# Mutating a minibinder against a bacterial VOC family protein

Target, a bacterial VOC family protein: MGAPVEWFDIMGKDGEQLKKFYSSLFGWKINSDNPMNYGVTDTDSGRGIGGGIATDEQGQPSVTIYITVKDINAKLKEIKTSGGSVLIERTVIPEMVTFAIFSDPDGNKIGLVEETECHDG

Starting binder, 73 residues: SEEEEIRRFRRELLKVLVPAAMRRLLPLHLEMEGTGDEEEYRRRVQEIIEEFRRMFREEMRANREEVRRRYHQ

Co-folded model of the target and the binder:
């Protein structure tokens, strides 16, 4: 069974400009009404995935995806043997998320999020 | 329902806070990589984790109060 991409990030030096760019060209409704001024969108198409757009504090443009897996440590071992590397080891933020960040063989930085164990519908 | 609204708010809040936490931790790792100061790195990681836990708890508490107020007016 494949692991889904469930979130994306688009970051750059001027997050407000980026929000306007994507909203006007692709019809995304972007909601930044939160303490982080992080622009959230589901892309308003009825399919696909949602993501965020914001300013990178260091001015680095990037597009990142987040892959949901059942067992981050097991996946990180596979990543290391397949030519990737670990940037952030499995990290638990209680009540919020368990995540990691890896670099693929070409240096793209990709997020991992661990599926919750609740098994609720 | 009241519970469904709270659950939806939690889901939407995490869409904001989770990526934000990752964006704070990655530059720290890249800055501290190769310094050998493992103790300082772990300390700064824990500070960031606690900051986000605090923000999450505060937002959830405020939302629960607001939702209860609307459902029990």
């Amino acid at each position: 069974m494949g692991a889904p991409v469930e979130w994306f990030d688009i970051m750059g030096k001027d997050g407000e400009q980026l929000k306007k760019f994507y909203s006007s060209l692709f019809g995304w409704k972007i909601n930044s009404d939160n303490p982080m001024n992080y622009g959230v969108t589901d892309t308003d198409s009825g399919r696909g995935i949602g993501g965020g757009i914001a300013t990178d504090e260091q001015g680095q443009p990037s597009v990142t995806i987040y892959i949901t897996v059942k067992d981050i440590n097991a996946k990180l071992k596979e990543i290391k043997t397949s030519g990737g590397s670990v940037l952030i080891e499995r990290t638990v933020i209680p009540e919020m998320v368990t995540f990691a960040i890896f670099s693929d063989p070409d240096g793209n930085k990709i997020g991992l999020v661990e599926e919750t164990e609740c098994h609720d519908g | 329902s009241e519970e469904e609204e709270i659950r939806r708010f939690r889901r939407e809040l995490l869409k904001v806070l989770v990526p934000a936490a990752m964006r704070r931790l990655l530059p720290l790792h890249l800055e501290m990589e190769g310094t050998g100061d493992e103790e300082e790195y772990r300390r700064r990681v824990q500070e960031i984790i606690e900051e986000f836990r605090r923000m999450f708890r505060e937002e959830m508490r405020a939302n629960r109060e607001e939702v209860r107020r609307r459902y029990h007016q």

The site combined hydrophobic strand residues of the target, including Leu87, Ile88, Ile93, Met96 and Phe99, with loop residues such as Met36, Tyr38 and Glu95. Binder helix 1 lay across most of it, while helix 2 met Met36 and the stretch from Ile93 to Met96.

All structures and effects here came from computational prediction and scoring, and none was confirmed by experiment. Every mutation was in the binder. Each variant was compared with the template, the best design so far, and replaced it only if superior.

## 1. p.Ala21Trp

Predicted affinity fell sharply with p.Ala21Trp. In helix 1, the alanine had only grazed target Ile93, whereas tryptophan lay against Thr91, Ile93 and Phe99. However, binder Phe52 lost target Met96, and binder Arg53 and Arg57 lost their salt bridges to target Glu95. The large ring probably crowded helix 2 away from the target.

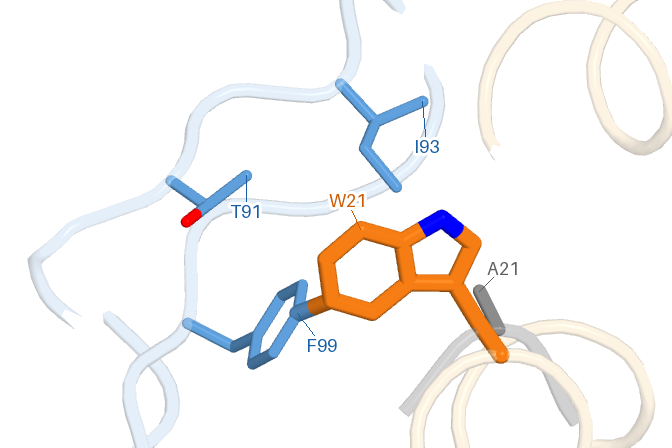
Binder p.Ala21Trp beside target Thr91, Ile93 and Phe99, with the old side chain gray, the new one orange and target residues blue. The close-ups each come from a single predicted structure, whose polar contacts are dashed; only those that persist from model to model count as bonds in the text.

## 2. p.Leu30Phe + p.Arg57Asn

The variant p.Leu30Phe + p.Arg57Asn scored about level with the template. Phenylalanine in helix 1 reached target Leu87 and Lys109, where leucine had made no stable contact. Asparagine in helix 2 gave up the salt bridge to target Glu95, and binder Arg53 lost its own. Gains and losses may have cancelled, or both may have been minor.

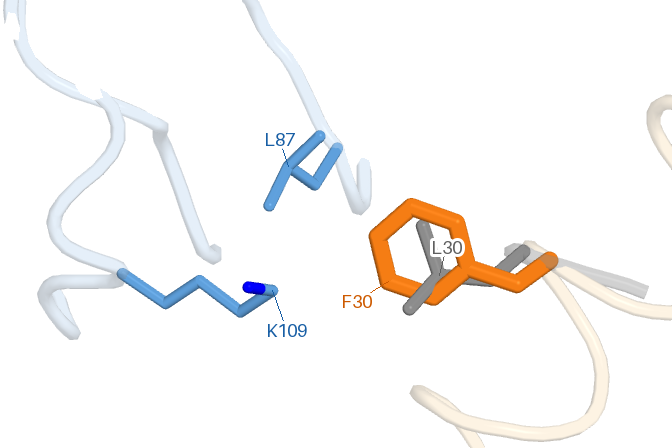
Binder p.Leu30Phe with target Leu87 and Lys109.

## 3. p.Val16Phe

With p.Val16Phe, predicted affinity was essentially unchanged. This helix 1 position kept target Asn34 and Tyr38 and exchanged Met36 for Pro35. The loop apparently had room for a ring but offered no reward for it.

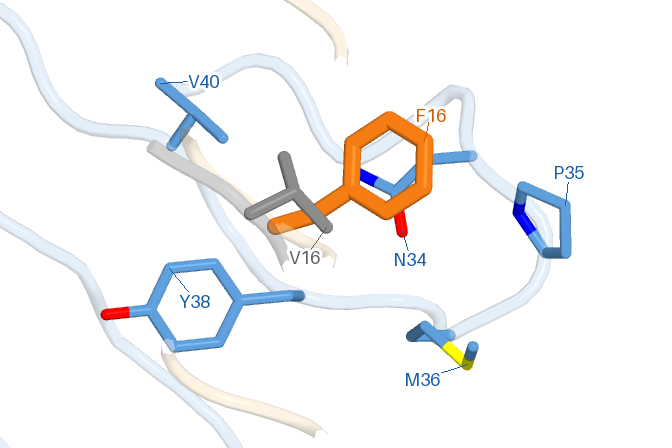
Binder p.Val16Phe with target Asn34, Pro35, Met36 and Tyr38.

## 4. p.Arg23Ala + p.Phe56Glu

The pair p.Arg23Ala + p.Phe56Glu was inferior by the score. Arg23 in helix 1 had rested on target Met11 and Tyr38, but alanine only skimmed Met11. In helix 2, glutamate kept target Met96 and lost Glu95, as did binder Arg57. Reduced packing or a new negative charge near Glu95 could have been responsible.

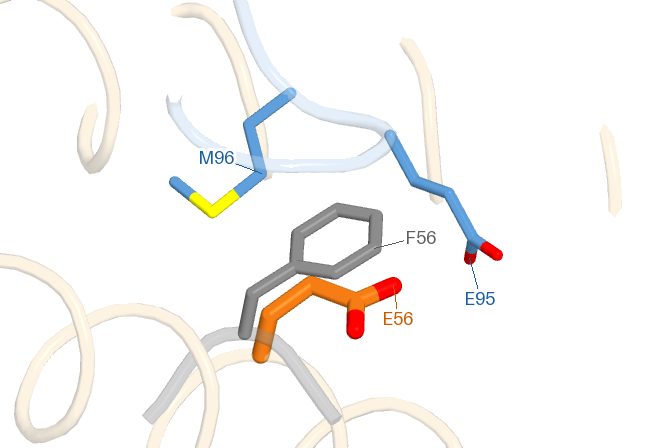
Binder p.Phe56Glu with target Glu95 and Met96.

## 5. p.Met22Tyr + p.Phe52Val

Predicted affinity fell for p.Met22Tyr + p.Phe52Val. Met22 in helix 1 had sat against target Tyr66 and Phe99. Tyrosine kept Tyr66, left Phe99, reached Thr64, Ile101 and Gly111, and hydrogen-bonded to the Lys109 backbone. Valine in helix 2 still met target Met96. A rigid ring may have fitted the strands less well than flexible methionine, or valine may have covered Met96 too thinly.

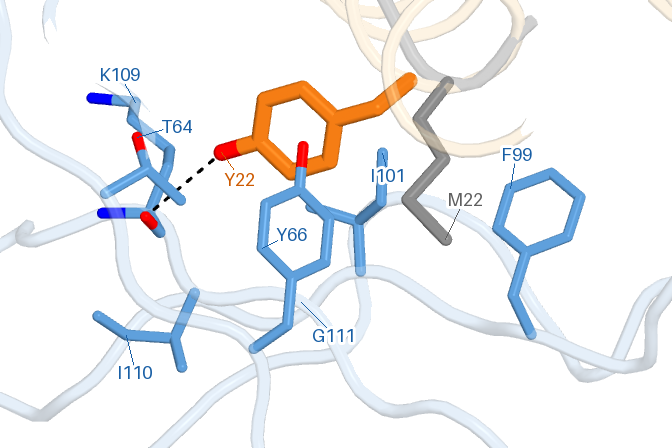
Binder p.Met22Tyr with target Thr64, Tyr66, Phe99, Ile101, Lys109 and Gly111.

## 6. p.Ile49Glu + p.Phe52Tyr

By the score, p.Ile49Glu + p.Phe52Tyr was inferior. Both helix 2 positions kept their partners, target Ile93 and Met96 respectively, so the contacts alone did not explain the drop. Placing a carboxylate and a hydroxyl against hydrophobic side chains plausibly cost them favorable contact with water.

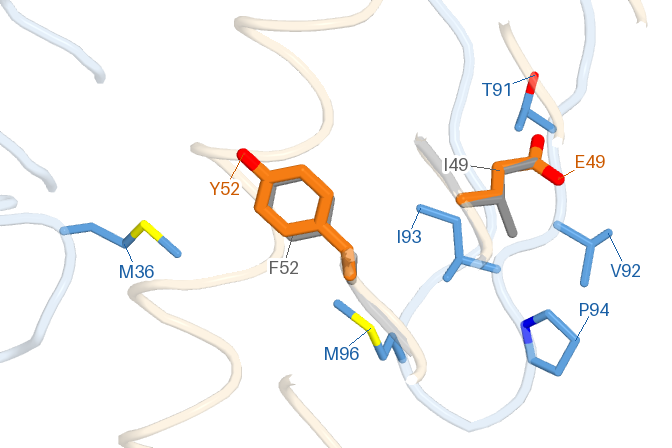
Binder p.Ile49Glu + p.Phe52Tyr with target Met36, Ile93 and Met96.

## 7. p.Glu59Trp

The mutation p.Glu59Trp lowered predicted affinity. Glutamate in helix 2 had no lasting partner, while tryptophan leaned on target Asp33, Asn34 and Pro35. Binder Ile49 gained target Thr91, and binder Arg53 lost its salt bridge. A bulky ring may have suited this largely polar loop poorly, despite the added contact.

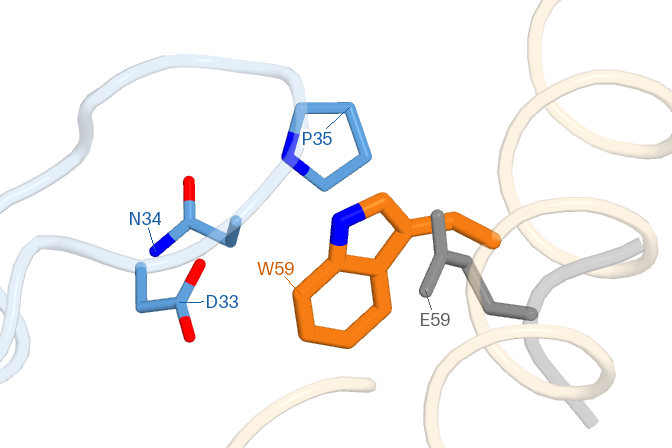
Binder p.Glu59Trp with target Asp33, Asn34 and Pro35.

## 8. p.Leu17Gln + p.Glu59Asp

The score hardly moved with p.Leu17Gln + p.Glu59Asp. Glutamine in helix 1 kept just a trace of leucine's contact with target Met96, and position 59 remained unengaged. Binder Leu14, Val18, Phe52 and Phe56 also covered Met96, which may have made Leu17 dispensable.

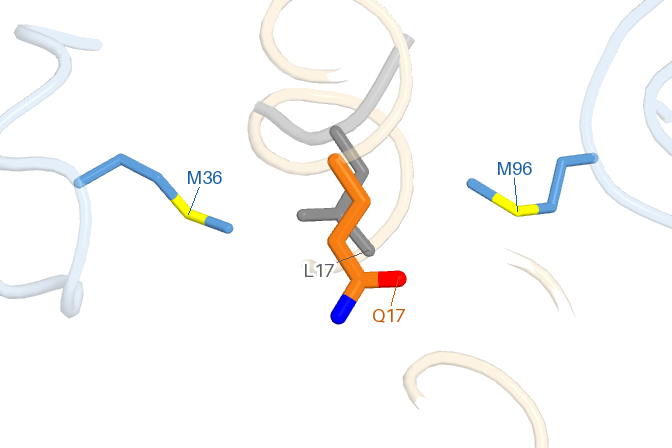
Binder p.Leu17Gln with target Met36 and Met96.

## 9. p.Glu59Val

The variant p.Glu59Val was neither superior nor inferior by the score. Like glutamate and aspartate, valine made no persistent contact from this helix 2 position. The earlier penalty for tryptophan therefore seemed to stem from bulk more than from loss of charge.

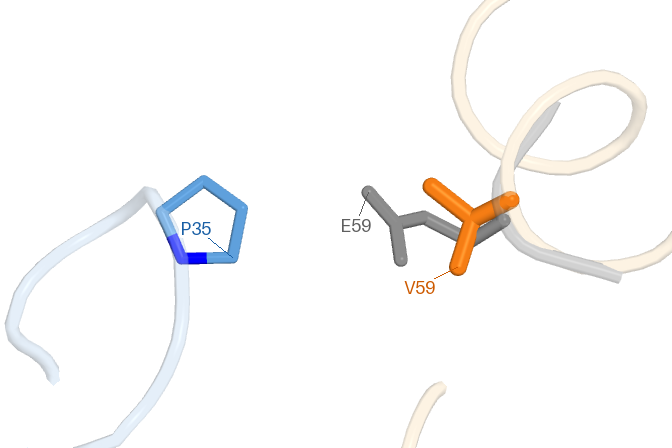
Binder p.Glu59Val near target Pro35.

## 10. p.Arg23Ile + p.Arg53Tyr

Predicted affinity held steady for p.Arg23Ile + p.Arg53Tyr. Isoleucine preserved the packing on target Met11 and Tyr38, suggesting that position 23 could manage without charge. In helix 2, tyrosine kept target Pro94 and replaced the Glu95 salt bridge with packing and a hydrogen bond. Binder Arg57 also lost its bridge to Glu95.

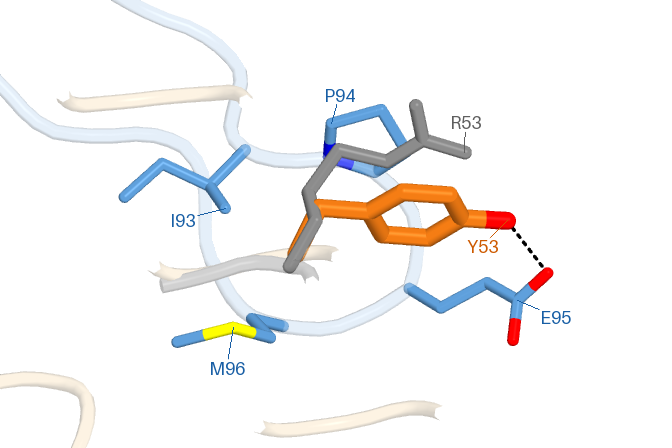
Binder p.Arg53Tyr with target Pro94 and Glu95.

## 11. p.Arg10Val + p.Leu17Ile

The combination p.Arg10Val + p.Leu17Ile, both in helix 1, was far inferior by the score. Valine could not make arginine's hydrogen bond to the target Glu95 backbone, while isoleucine still met target Met96. Binder Val18, Ala21 and Met22 gained contacts, but Phe52, Arg53 and Phe56 loosened their hold on target Glu95 and Met96. The binder may have shifted, through the missing bond, the two β-branched side chains, or both.

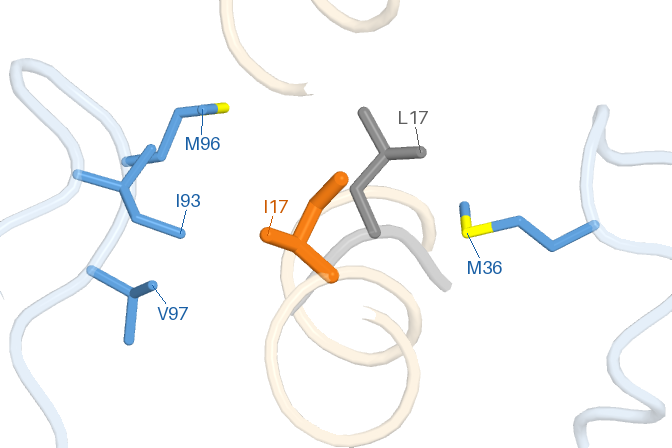
Binder p.Leu17Ile with target Met36, Ile93, Met96 and Val97.

## 12. p.Pro19Glu + p.Leu26Val

With p.Pro19Glu + p.Leu26Val in helix 1, predicted affinity dropped. Glutamate kept proline's contact with target Tyr38 but brought a like charge close to Asp9. Leucine had touched target Leu87, Ile88, Ile101 and Lys109, whereas valine retained only Ile88. A new salt bridge from binder Arg23 to target Asp56 evidently did not compensate for the likely repulsion and thinner packing.

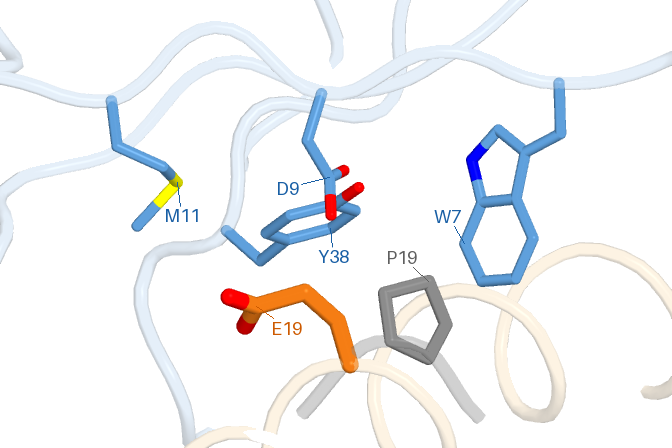
Binder p.Pro19Glu with target Asp9 and Tyr38.

## 13. p.Leu26Asp

The mutation p.Leu26Asp left predicted affinity much as it was. Aspartate surrendered leucine's hydrophobic packing but formed a salt bridge with target Lys109, which presumably made up the difference. Valine, in the previous variant, had offered no such exchange.

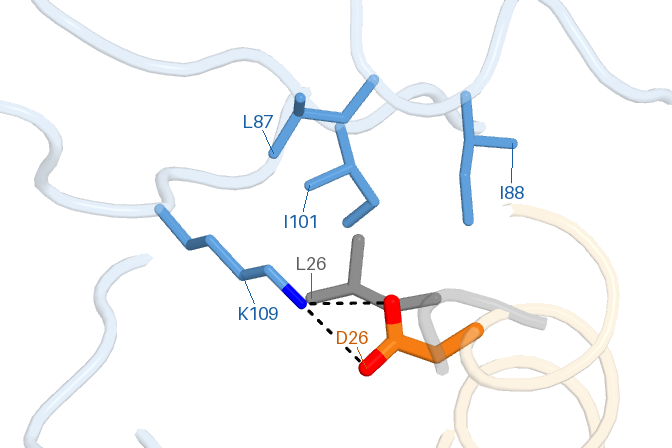
Binder p.Leu26Asp with target Leu87, Ile88, Ile101 and Lys109.

## 14. p.Lys15Arg

No real change in the score followed p.Lys15Arg in helix 1. Both long, positive side chains lay against target Trp7, a natural partner for either. Binder Arg53 lost its salt bridge to target Glu95, as it had in several other neutral variants, so that bridge appeared to matter little.

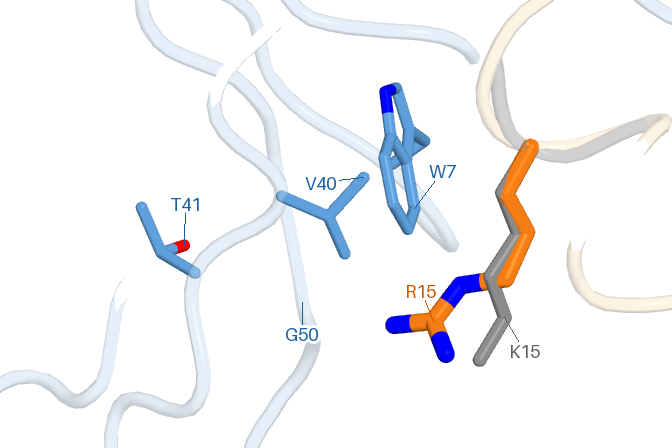
Binder p.Lys15Arg with target Trp7 and Val40.

## 15. p.Arg10Leu

Predicted affinity declined with p.Arg10Leu. The hydrogen bond to the target Glu95 backbone disappeared, leucine found no partner, and the other contacts stayed. This single mutation pointed to Arg10 as an anchor, and suggested that its loss explained part of the steeper fall in variant 11.

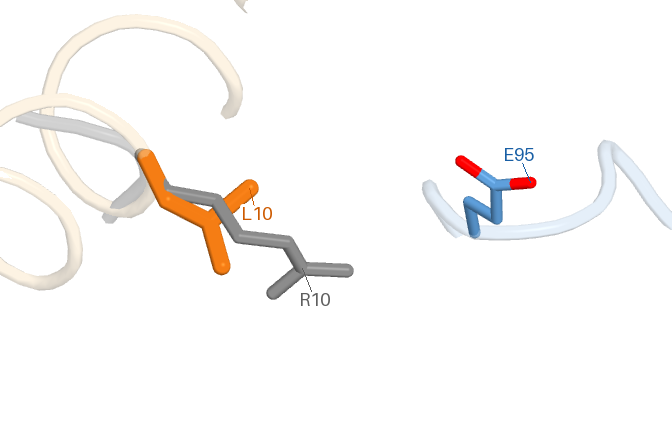
Binder p.Arg10Leu with target Glu95.

## 16. p.His29Tyr + p.Val45Phe

The variant p.His29Tyr + p.Val45Phe was superior by the score and became the template. Tyrosine in helix 1 kept packing on target Leu87 but lost histidine's hydrogen bond to that backbone and its contact with Ile88. In helix 2, phenylalanine reached target Ile88 and Thr91, where valine had no consistent contact. Binder Leu30 also gained target Lys109. Fuller coverage of these strand residues was a plausible cause, though neither mutation was tested alone.

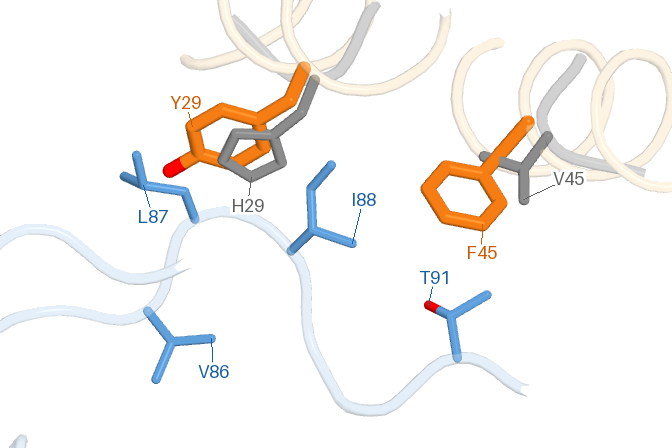
Binder p.His29Tyr + p.Val45Phe with target Leu87, Ile88 and Thr91.

## 17. p.Pro27Arg

Predicted affinity rose with p.Pro27Arg, and this variant became the template. Proline had only brushed target Gln58, while arginine packed against it and formed a salt bridge with target Glu57. Binder Arg23 also gained a bridge to target Asp9, and binder Val16 and Met22 picked up target Tyr38 and Ile101 respectively. Charge pairing probably helped, and removing a proline may have let helix 1 settle more closely.

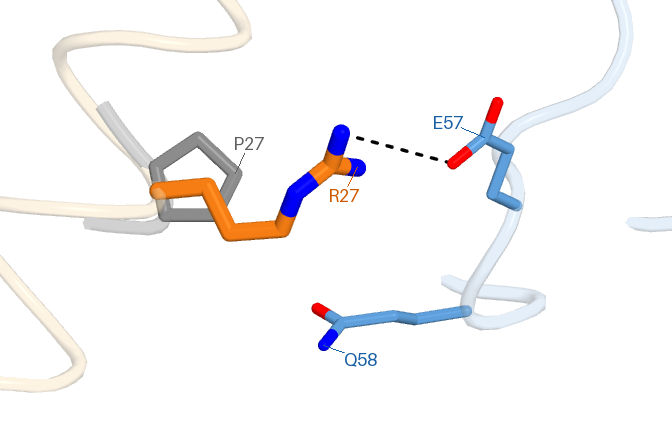
Binder p.Pro27Arg with target Glu57 and Gln58.

## 18. p.Glu39Ala + p.Arg53Met

Against the new template, p.Glu39Ala + p.Arg53Met in helix 2 scored about the same. Position 39 had no regular target contact before or after. Methionine kept target Pro94 and lost Ile93. Arg53 already lacked its salt bridge in this template, so its charge was probably contributing little.

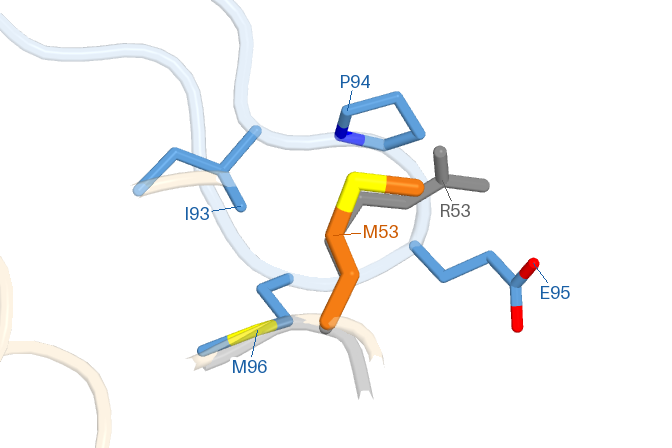
Binder p.Arg53Met with target Ile93, Pro94 and Glu95.

## 19. p.Leu17Arg + p.Ala21Val

Predicted affinity stayed level with p.Leu17Arg + p.Ala21Val in helix 1. Position 17 switched from target Met96 to Met36, and valine made firmer contact with target Ile93 than alanine had. Binder Val18, Leu26 and Phe52 lost target Met96, Leu87 and Met36 respectively. Position 21 seemed to have room for modest growth, though not for tryptophan.

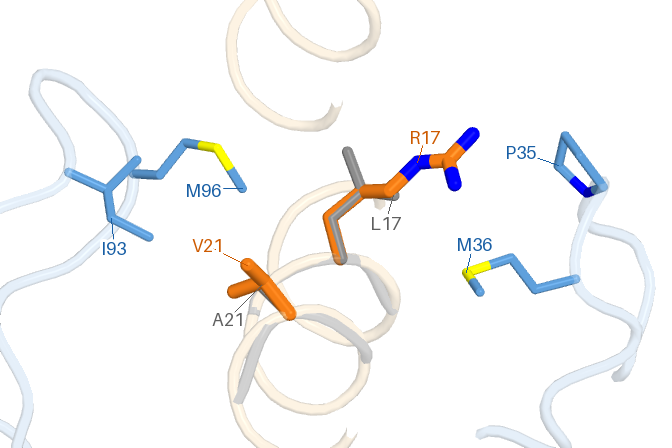
Binder p.Leu17Arg + p.Ala21Val with target Met36, Ile93 and Met96.

## The final design

Variant 17 was the best overall, carrying p.Pro27Arg + p.His29Tyr + p.Val45Phe. It was far superior to the start by the score, and its interface was predicted with confidence.

Final binder: SEEEEIRRFRRELLKVLVPAAMRRLLRLYLEMEGTGDEEEYRRRFQEIIEEFRRMFREEMRANREEVRRRYHQ

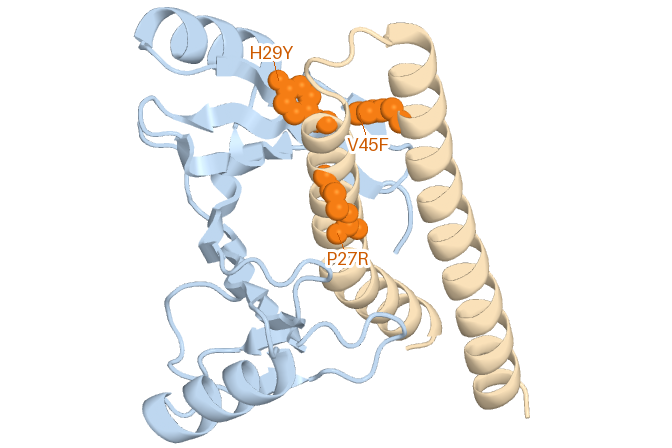
The final complex, with the target pale blue, the binder pale orange and the side chains that differ from the start as orange spheres.

## What the predictions favored

The predictions favored hydrophobic coverage of the target's strands. Binder Leu14, Val18, Phe52 and Phe56 surrounded target Met96, binder Met22 and Leu25 met target Phe99, and binder Ile49 met target Ile93. Aromatic residues at binder positions 29 and 45, introduced together, improved the score while covering target Leu87, Ile88 and Thr91.

Around this core, they favored Arg10 for its hydrogen bond to the target Glu95 backbone and Arg27 opposite target Glu57. Position 23 appeared to need enough side chain to reach target Met11 and Tyr38. Position 26 accepted either leucine for packing or aspartate to pair with target Lys109, and positions 15, 16, 17, 30, 53 and 57 each tolerated some substitution.

The clearest changes to avoid were tryptophan at binder position 21 or 59 and loss of Arg10. Paired mutations also cautioned, less firmly, against acids at 19, 49 or 56, tyrosine at 22 and replacing Phe52. Extra contact alone did not reliably raise predicted affinity, and several variants that gained it were inferior.